# Designing a nanobody against a DUF6894 protein

A phenylalanine on a β-strand marks this site, with an acidic loop on one side and a helix on the other. The target is a DUF6894 domain-containing protein from the Rhizobium/Agrobacterium group.

Target: MIRLYFHIRQGDRLSKDPEGAEFNDLETARAEAVRSARELLSQRVLNGEEIDGQAFELTSEDGAVVDTVRFRDVLRLHEE

Starting nanobody: QVQLVESGGGSVQAGGSLRLSCAASGSVSSIKTLGWFRQAPGKEREGVAALNRGNGNTYYANSVKGRFTVSLDNAKNTVYLQMNSLKPEDTALYYCAANSFIPPSALNPAMYVYWGQGTQVTVSA

Predicted complex (target, then binder):
């Protein structure tokens, strides 16, 4: 079990997760971050809000960022 | 759209109690999690308590455990925060917040998309 914090980065601003959650491994935590990002993006879309510029910084108890999940990367977009 | 309106703030002496209310309106059937957050001057907004509407689980910051209780009246679409044994360090603007999913961290303010305008709680020594 590892405890990871789901901090949200937008530019220079970091919104810290004060609680964290426990996961069996990083792969499981990353899957949850992807799911949560999709949930947050769907609410922003429904509300007509901007959906750009955020990422989860999955952070260990010692403060190290062990993974980054950009919200835009959880979408299936065609870019030309 | 969901609108949240807080009430019940005020001034109280240390050791006193207050009960905050947050009335939700609009698309309230979409709400899955409701939370209370607070922000003191010069500090970041912090999670205080949250309630998962679907499974009934409650969550509390360590600093308020045993003193604060969150509850929900589904018929009135109103969440409450009972604050007992108040301390000067509880002085803050208290916000109600809501989202439409169950987040992995219920006290993370970035997981919430709907916010009230806040109600002031002031605790004198």
């Amino acid at each position: 079990m590892i405890r990871l914090y789901f901090h949200i980065r937008q530019g220079d601003r970091l919104s810290k997760d004060p609680e964290g959650a426990e996961f069996n491994d990083l792969e499981t935590a990353r899957a949850e971050a992807v799911r949560s990002a999709r949930e947050l993006l769907s609410q922003r879309v429904l509300n007509g809000e901007e959906i750009d510029g955020q990422a989860f910084e999955l952070t260990s108890e010692d403060g190290a960022v062990v993974d980054t999940v950009r919200f835009r990367d959880v979408l299936r977009l065609h870019e030309e | 759209q969901v609108q949240l309106v807080e009430s019940g703030g005020g001034s109280v002496q240390a050791g006193g109690s207050l009960r905050l209310s947050c009335a939700a309106s609009g698309s309230v059937s979409s709400i899955k999690t409701l939370g209370w957050f607070r922000q003191a001057p010069g500090k970041e907004r912090e999670g205080v308590a949250a309630l998962n509407r679907g499974n009934g689980n409650t969550y509390y910051a360590n600093s308020v455990k045993g003193r604060f209780t969150v509850s929900l009246d589904n018929a009135k679409n109103t969440v409450y925060l009972q604050m007992n044994s108040l301390k000067p360090e509880d002085t803050a603007l208290y916000y109600c917040a809501a989202n439409s999913f169950i987040p992995p961290s219920a006290l993370n303010p970035a997981m919430y998309v709907y916010w009230g305008q806040g109600t002031q709680v002031t605790v004198s020594a």

Structures and outcomes alike were computed, not measured, with each effect judged by comparing modelled interfaces. Numbering runs sequentially along each chain. Mutations are always in the binder, and the residues they touch are the target's. Each step was built on, and compared with, the best design so far.

## Step 1: S100T and N108R

In CDR3, Ser100 hydrogen-bonded to the target's Gln43, while Asn108 bonded to the Phe6 backbone and lay against Asp17. A large impairment of binding was predicted. No reliable pose emerged; arginine may be too long for this spot.

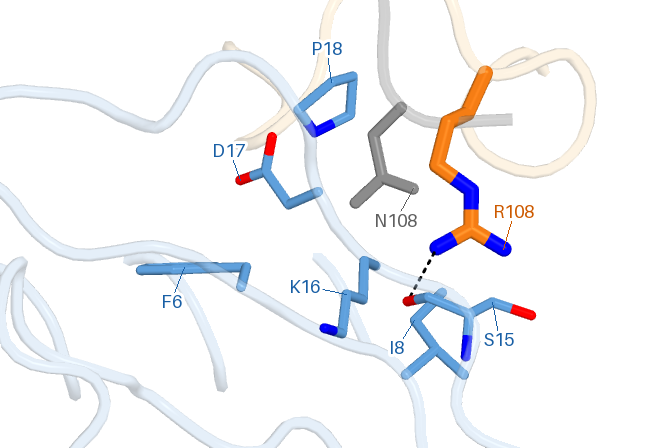
N108R near the target's Phe6 and Asp17, with the old side chain gray, the new orange and target residues blue. Throughout, dashed lines are the polar contacts of just the one model drawn; the text follows the consensus of the predictions, so the two can differ.

## Step 2: Y59E and S105H

Tyr59, in CDR2, grazed Glu19, and Ser105, in CDR3, hydrogen-bonded to Asp17. Swapped in, the pair sharply weakened predicted binding and left the pose uncertain. Glutamate might repel Glu19, or histidine might crowd the acidic loop.

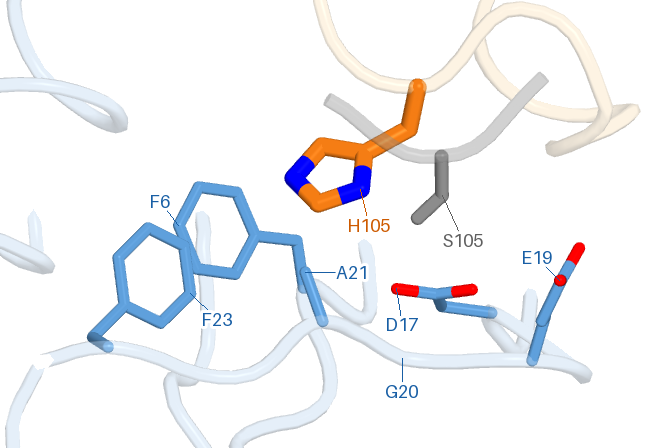
S105H near the target's Asp17 and Glu19.

## Step 3: P104G and L107P

Pro104 rested on Phe6 and Glu32, and Leu107 made a backbone hydrogen bond to Glu19. The modelled grip was looser, with no dependable pose. Removing one proline and adding another may have reshaped CDR3.

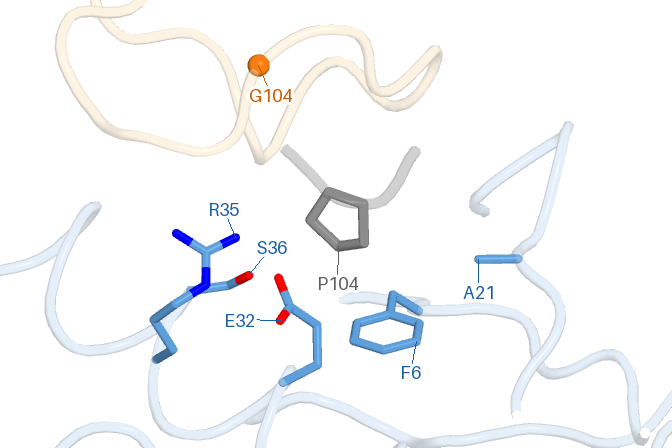
P104G, laid onto the earlier design's pose, near the target's Phe6 and Glu32.

## Step 4: L107Y and M111Y

Leu107 bonded to Glu19, while Met111 nestled against Phe6 and Phe56. This variant was expected to bind worse. Its placement was unresolved, perhaps because rigid rings fit less readily than aliphatic chains.

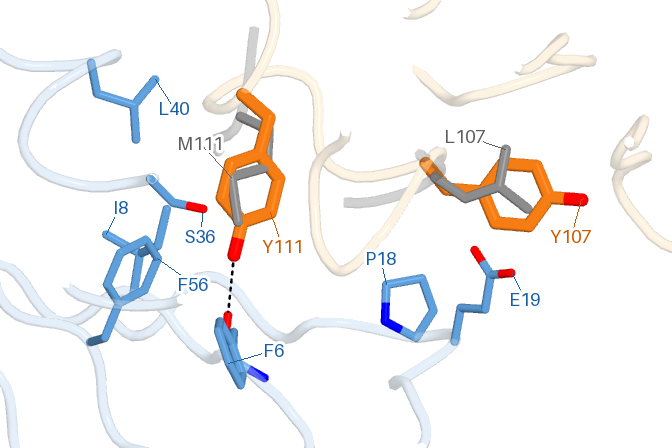
L107Y and M111Y near the target's Glu19, Phe6 and Phe56.

## Step 5: Y59F and Y114T

Tyr59 brushed Glu19, and Tyr114, late in CDR3, leaned on Asn47. Predicted binding was about as tight as before, and neither mutation was kept. Phe59 still brushed Glu19 and Thr114 made no lasting contact, suggesting that the Asn47 packing mattered little here.

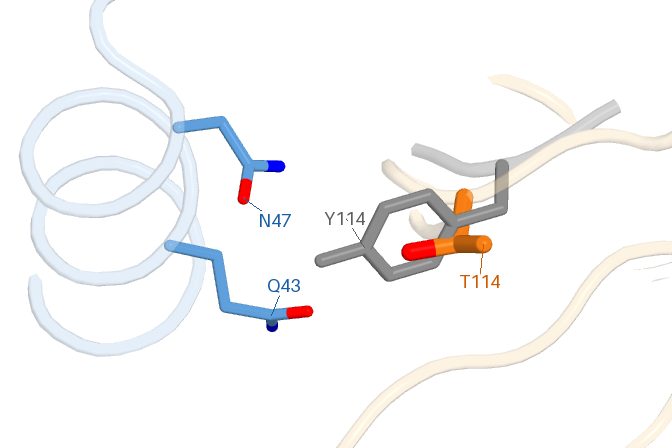
Y114T near the target's Gln43 and Asn47.

## Step 6: N99S and M111A

Asn99, in CDR3, only skimmed Gln43, whereas Met111 touched both phenylalanines. Computed binding fell steeply. No trustworthy pose remained, possibly because alanine left that hydrophobic patch uncovered.

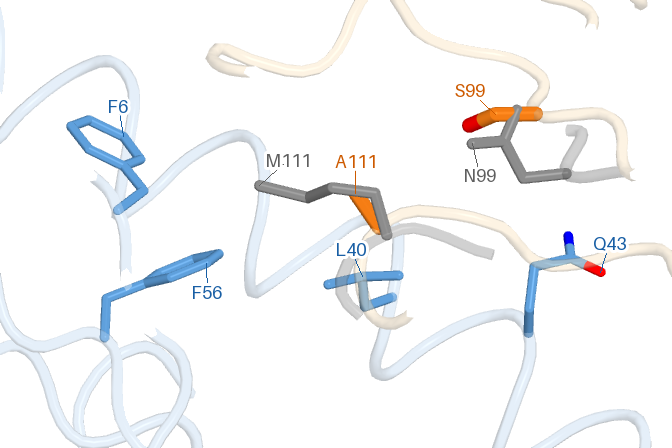
N99S and M111A near the target's Gln43, Phe6 and Phe56.

## Step 7: A106L and A110V

Ala106 made a backbone hydrogen bond to Glu19, and Ala110 sat against Ile8. The pair left predicted binding essentially unaltered and was dropped. Val110 added Ser15 and the binder's Pro109 reached Pro18, but Leu106 lost steady contact and Asn108 lost its Phe6 bond. Gains and losses may have cancelled.

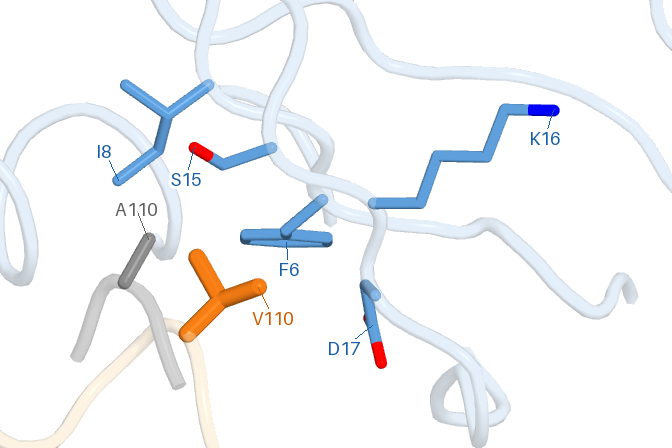
A110V near the target's Ile8 and Ser15.

## Step 8: S105P and L107A

Ser105 and Leu107 hydrogen-bonded to Asp17 and Glu19, respectively. The computed hold on the target slackened. Without a credible pose the cause is unclear, though proline could have strained the turn.

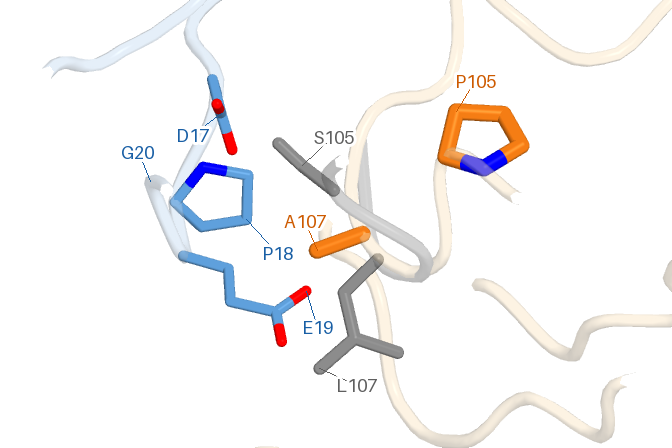
S105P and L107A, laid onto the earlier design's pose, near the target's Asp17 and Glu19.

## Step 9: Y59R and N108T

Tyr59 lay at the edge of Glu19, and Asn108 engaged Phe6 and Asp17. The variant was predicted to bind better, and both mutations were carried forward. Arg59 formed a salt bridge with Glu19, a natural pairing of opposite charges. Thr108 gave up the Phe6 bond but touched Ser15 and Asp17, and the binder's Ala110 gained a backbone bond to Ser15. Either mutation could have helped.

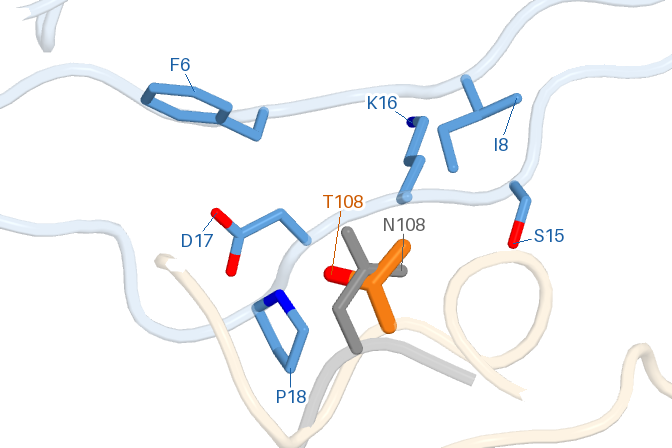
N108T near the target's Ser15 and Asp17.

## Step 10: G54D and S100L

Gly54, in CDR2, had no stable contact; Ser100 bonded to Gln43 through backbone and side chain. Modelled binding tightened, so both were kept. Asp54 remained out of contact. Leu100 preserved the backbone bond and packing, while the binder's Asn99 picked up a hydrogen bond to Gln43. The serine hydroxyl was apparently dispensable.

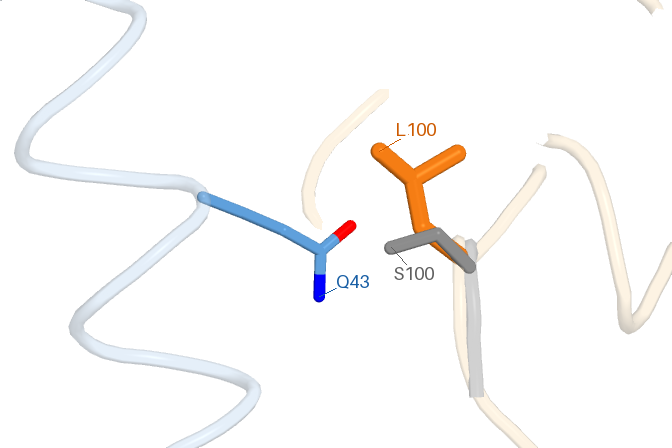
S100L beside the target's Gln43.

## Step 11: N99S and S105T

Asn99 now bonded to Gln43, and Ser105 to Asp17. Predicted binding was enhanced, making this the best design so far. Ser99 hardly reached Gln43, but Thr105 kept the Asp17 bond and added packing against Phe6 and Gly20, plausibly through its extra methyl group. That N99S was tolerated points to M111A as the likelier problem in step 6.

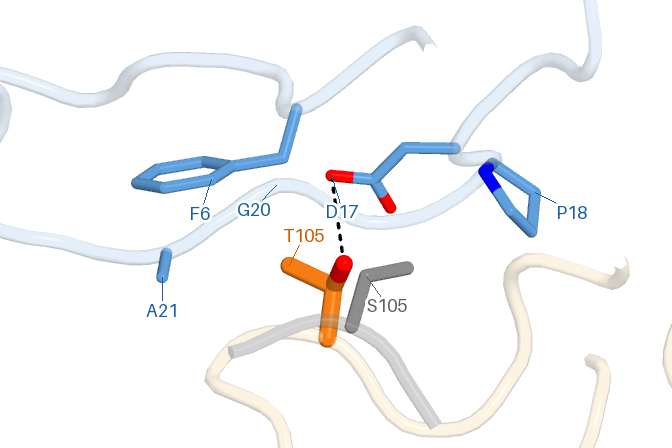
S105T near the target's Phe6, Asp17 and Gly20.

## Step 12: T105A and V113W

Thr105 touched Phe6, Asp17 and Gly20, and Val113, in CDR3, lay against Gln43 and Arg44. The pair severely impaired modelled binding. Ala105 retained only Asp17 packing. Trp113 additionally reached Asn47 and Glu49, yet the binder's Leu100 and Ala110 lost their backbone bonds. The bulky ring may have shifted CDR3.

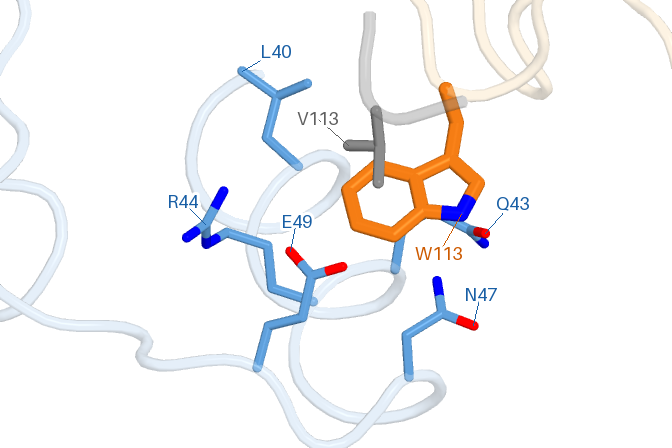
V113W near the target's Gln43, Arg44, Asn47 and Glu49.

## Step 13: T105A and T108N

Thr105 still bonded to Asp17, against which Thr108 also rested. The predicted grip was tighter, and both mutations stayed. Ala105 again only packed against Asp17, but the restored Asn108 bonded to the backbones of Phe6 and Ser15 and to the Ser15 side chain. An amide both donates and accepts hydrogen bonds, which probably suits this strand edge. The result also casts suspicion on V113W in step 12.

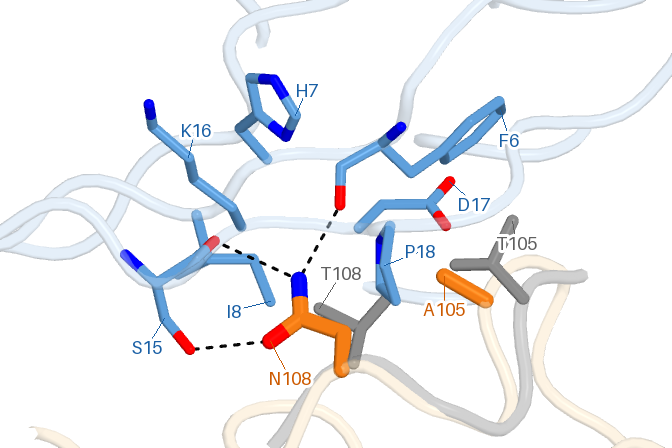
T105A and T108N near the target's Phe6, Ser15 and Asp17.

## Step 14: P104W and N108D

Pro104 fitted against Phe6, Glu32 and Ser36, and Asn108 held its hydrogen-bond network. Much worse binding was expected, and the pose became unreliable. Tryptophan may not fit, while aspartate lacks the amide donor and would bring negative charge beside Asp17.

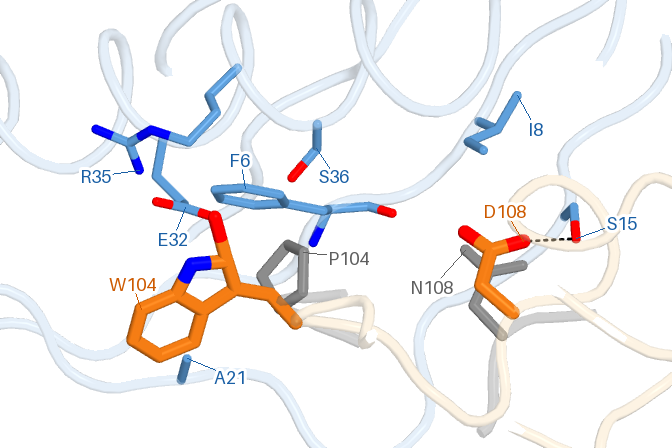
P104W and N108D near the target's Phe6, Ser15 and Glu32.

## Step 15: S99A and L100P

Ser99 grazed Gln43, to which Leu100 made a backbone bond. The variant bound less tightly in the model. Ala99 lost contact, and Pro100 kept the packing without the bond. The binder's Phe101 also left Ser36, and Tyr114 stopped packing against Asn47. Proline's constrained backbone, which has no amide hydrogen, could explain this.

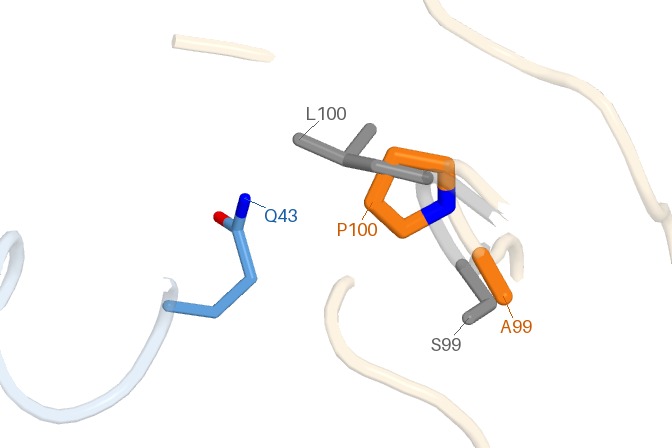
S99A and L100P beside the target's Gln43.

## Step 16: L107K and Y114T

Leu107 now covered Pro18 and Glu19, and Tyr114 hydrogen-bonded to Asn47. A large loss of predicted binding followed. Lys107 made a backbone bond to Glu19 but no salt bridge, and left Pro18. Thr114 lost Asn47, and Asn108 lost its bond to the Ser15 backbone. Y114T seemed harmless in step 5, so either lysine was responsible or Tyr114 had become more important.

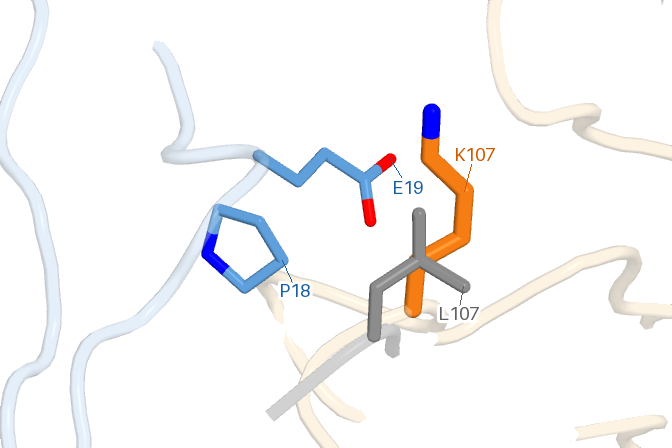
L107K beside the target's Pro18 and Glu19.

## The resulting design

The best design came from step 13. It differed from the start by G54D, Y59R, N99S, S100L and S105A, and was predicted to bind far better, with a confidently modelled interface.

Final sequence: QVQLVESGGGSVQAGGSLRLSCAASGSVSSIKTLGWFRQAPGKEREGVAALNRDNGNTRYANSVKGRFTVSLDNAKNTVYLQMNSLKPEDTALYYCAASLFIPPAALNPAMYVYWGQGTQVTVSA

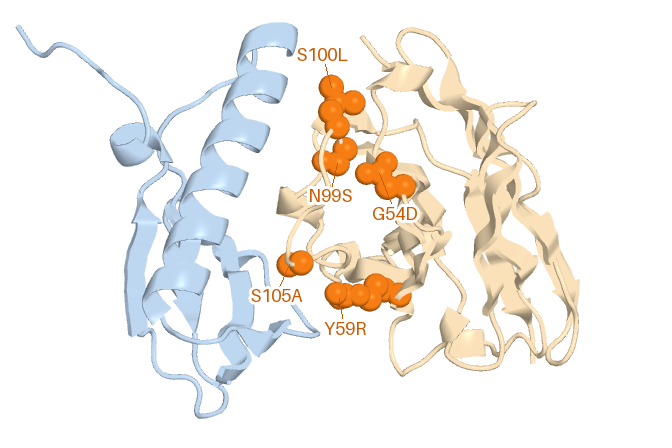
The final complex, with the target pale blue, the binder pale orange and side chains differing from the start as orange spheres.

## What this target wants

The predictions favor an interface carried by CDR3, supported by Arg59 pairing with the target's Glu19. Along the target's strands and acidic loop, they favor asparagine at binder position 108 for hydrogen bonding, a small residue at 105, leucine at 107 over Pro18, and Ala110 and Met111 against Ile8 and Phe56. Along the helix, they favor Pro104, a backbone at 100 able to bond to Gln43, compact Val113, and Tyr114 at Asn47. The binder's Phe101 and Ile102 also held the helix, but were never varied.

The predictions discourage negative charge facing the acidic loop, charged residues at 107 or 108, large rings at 104, 105, 107, 111 or 113, shrinking Met111, and adding or removing CDR3 prolines. Because mutations came in pairs, each of these preferences remains an inference.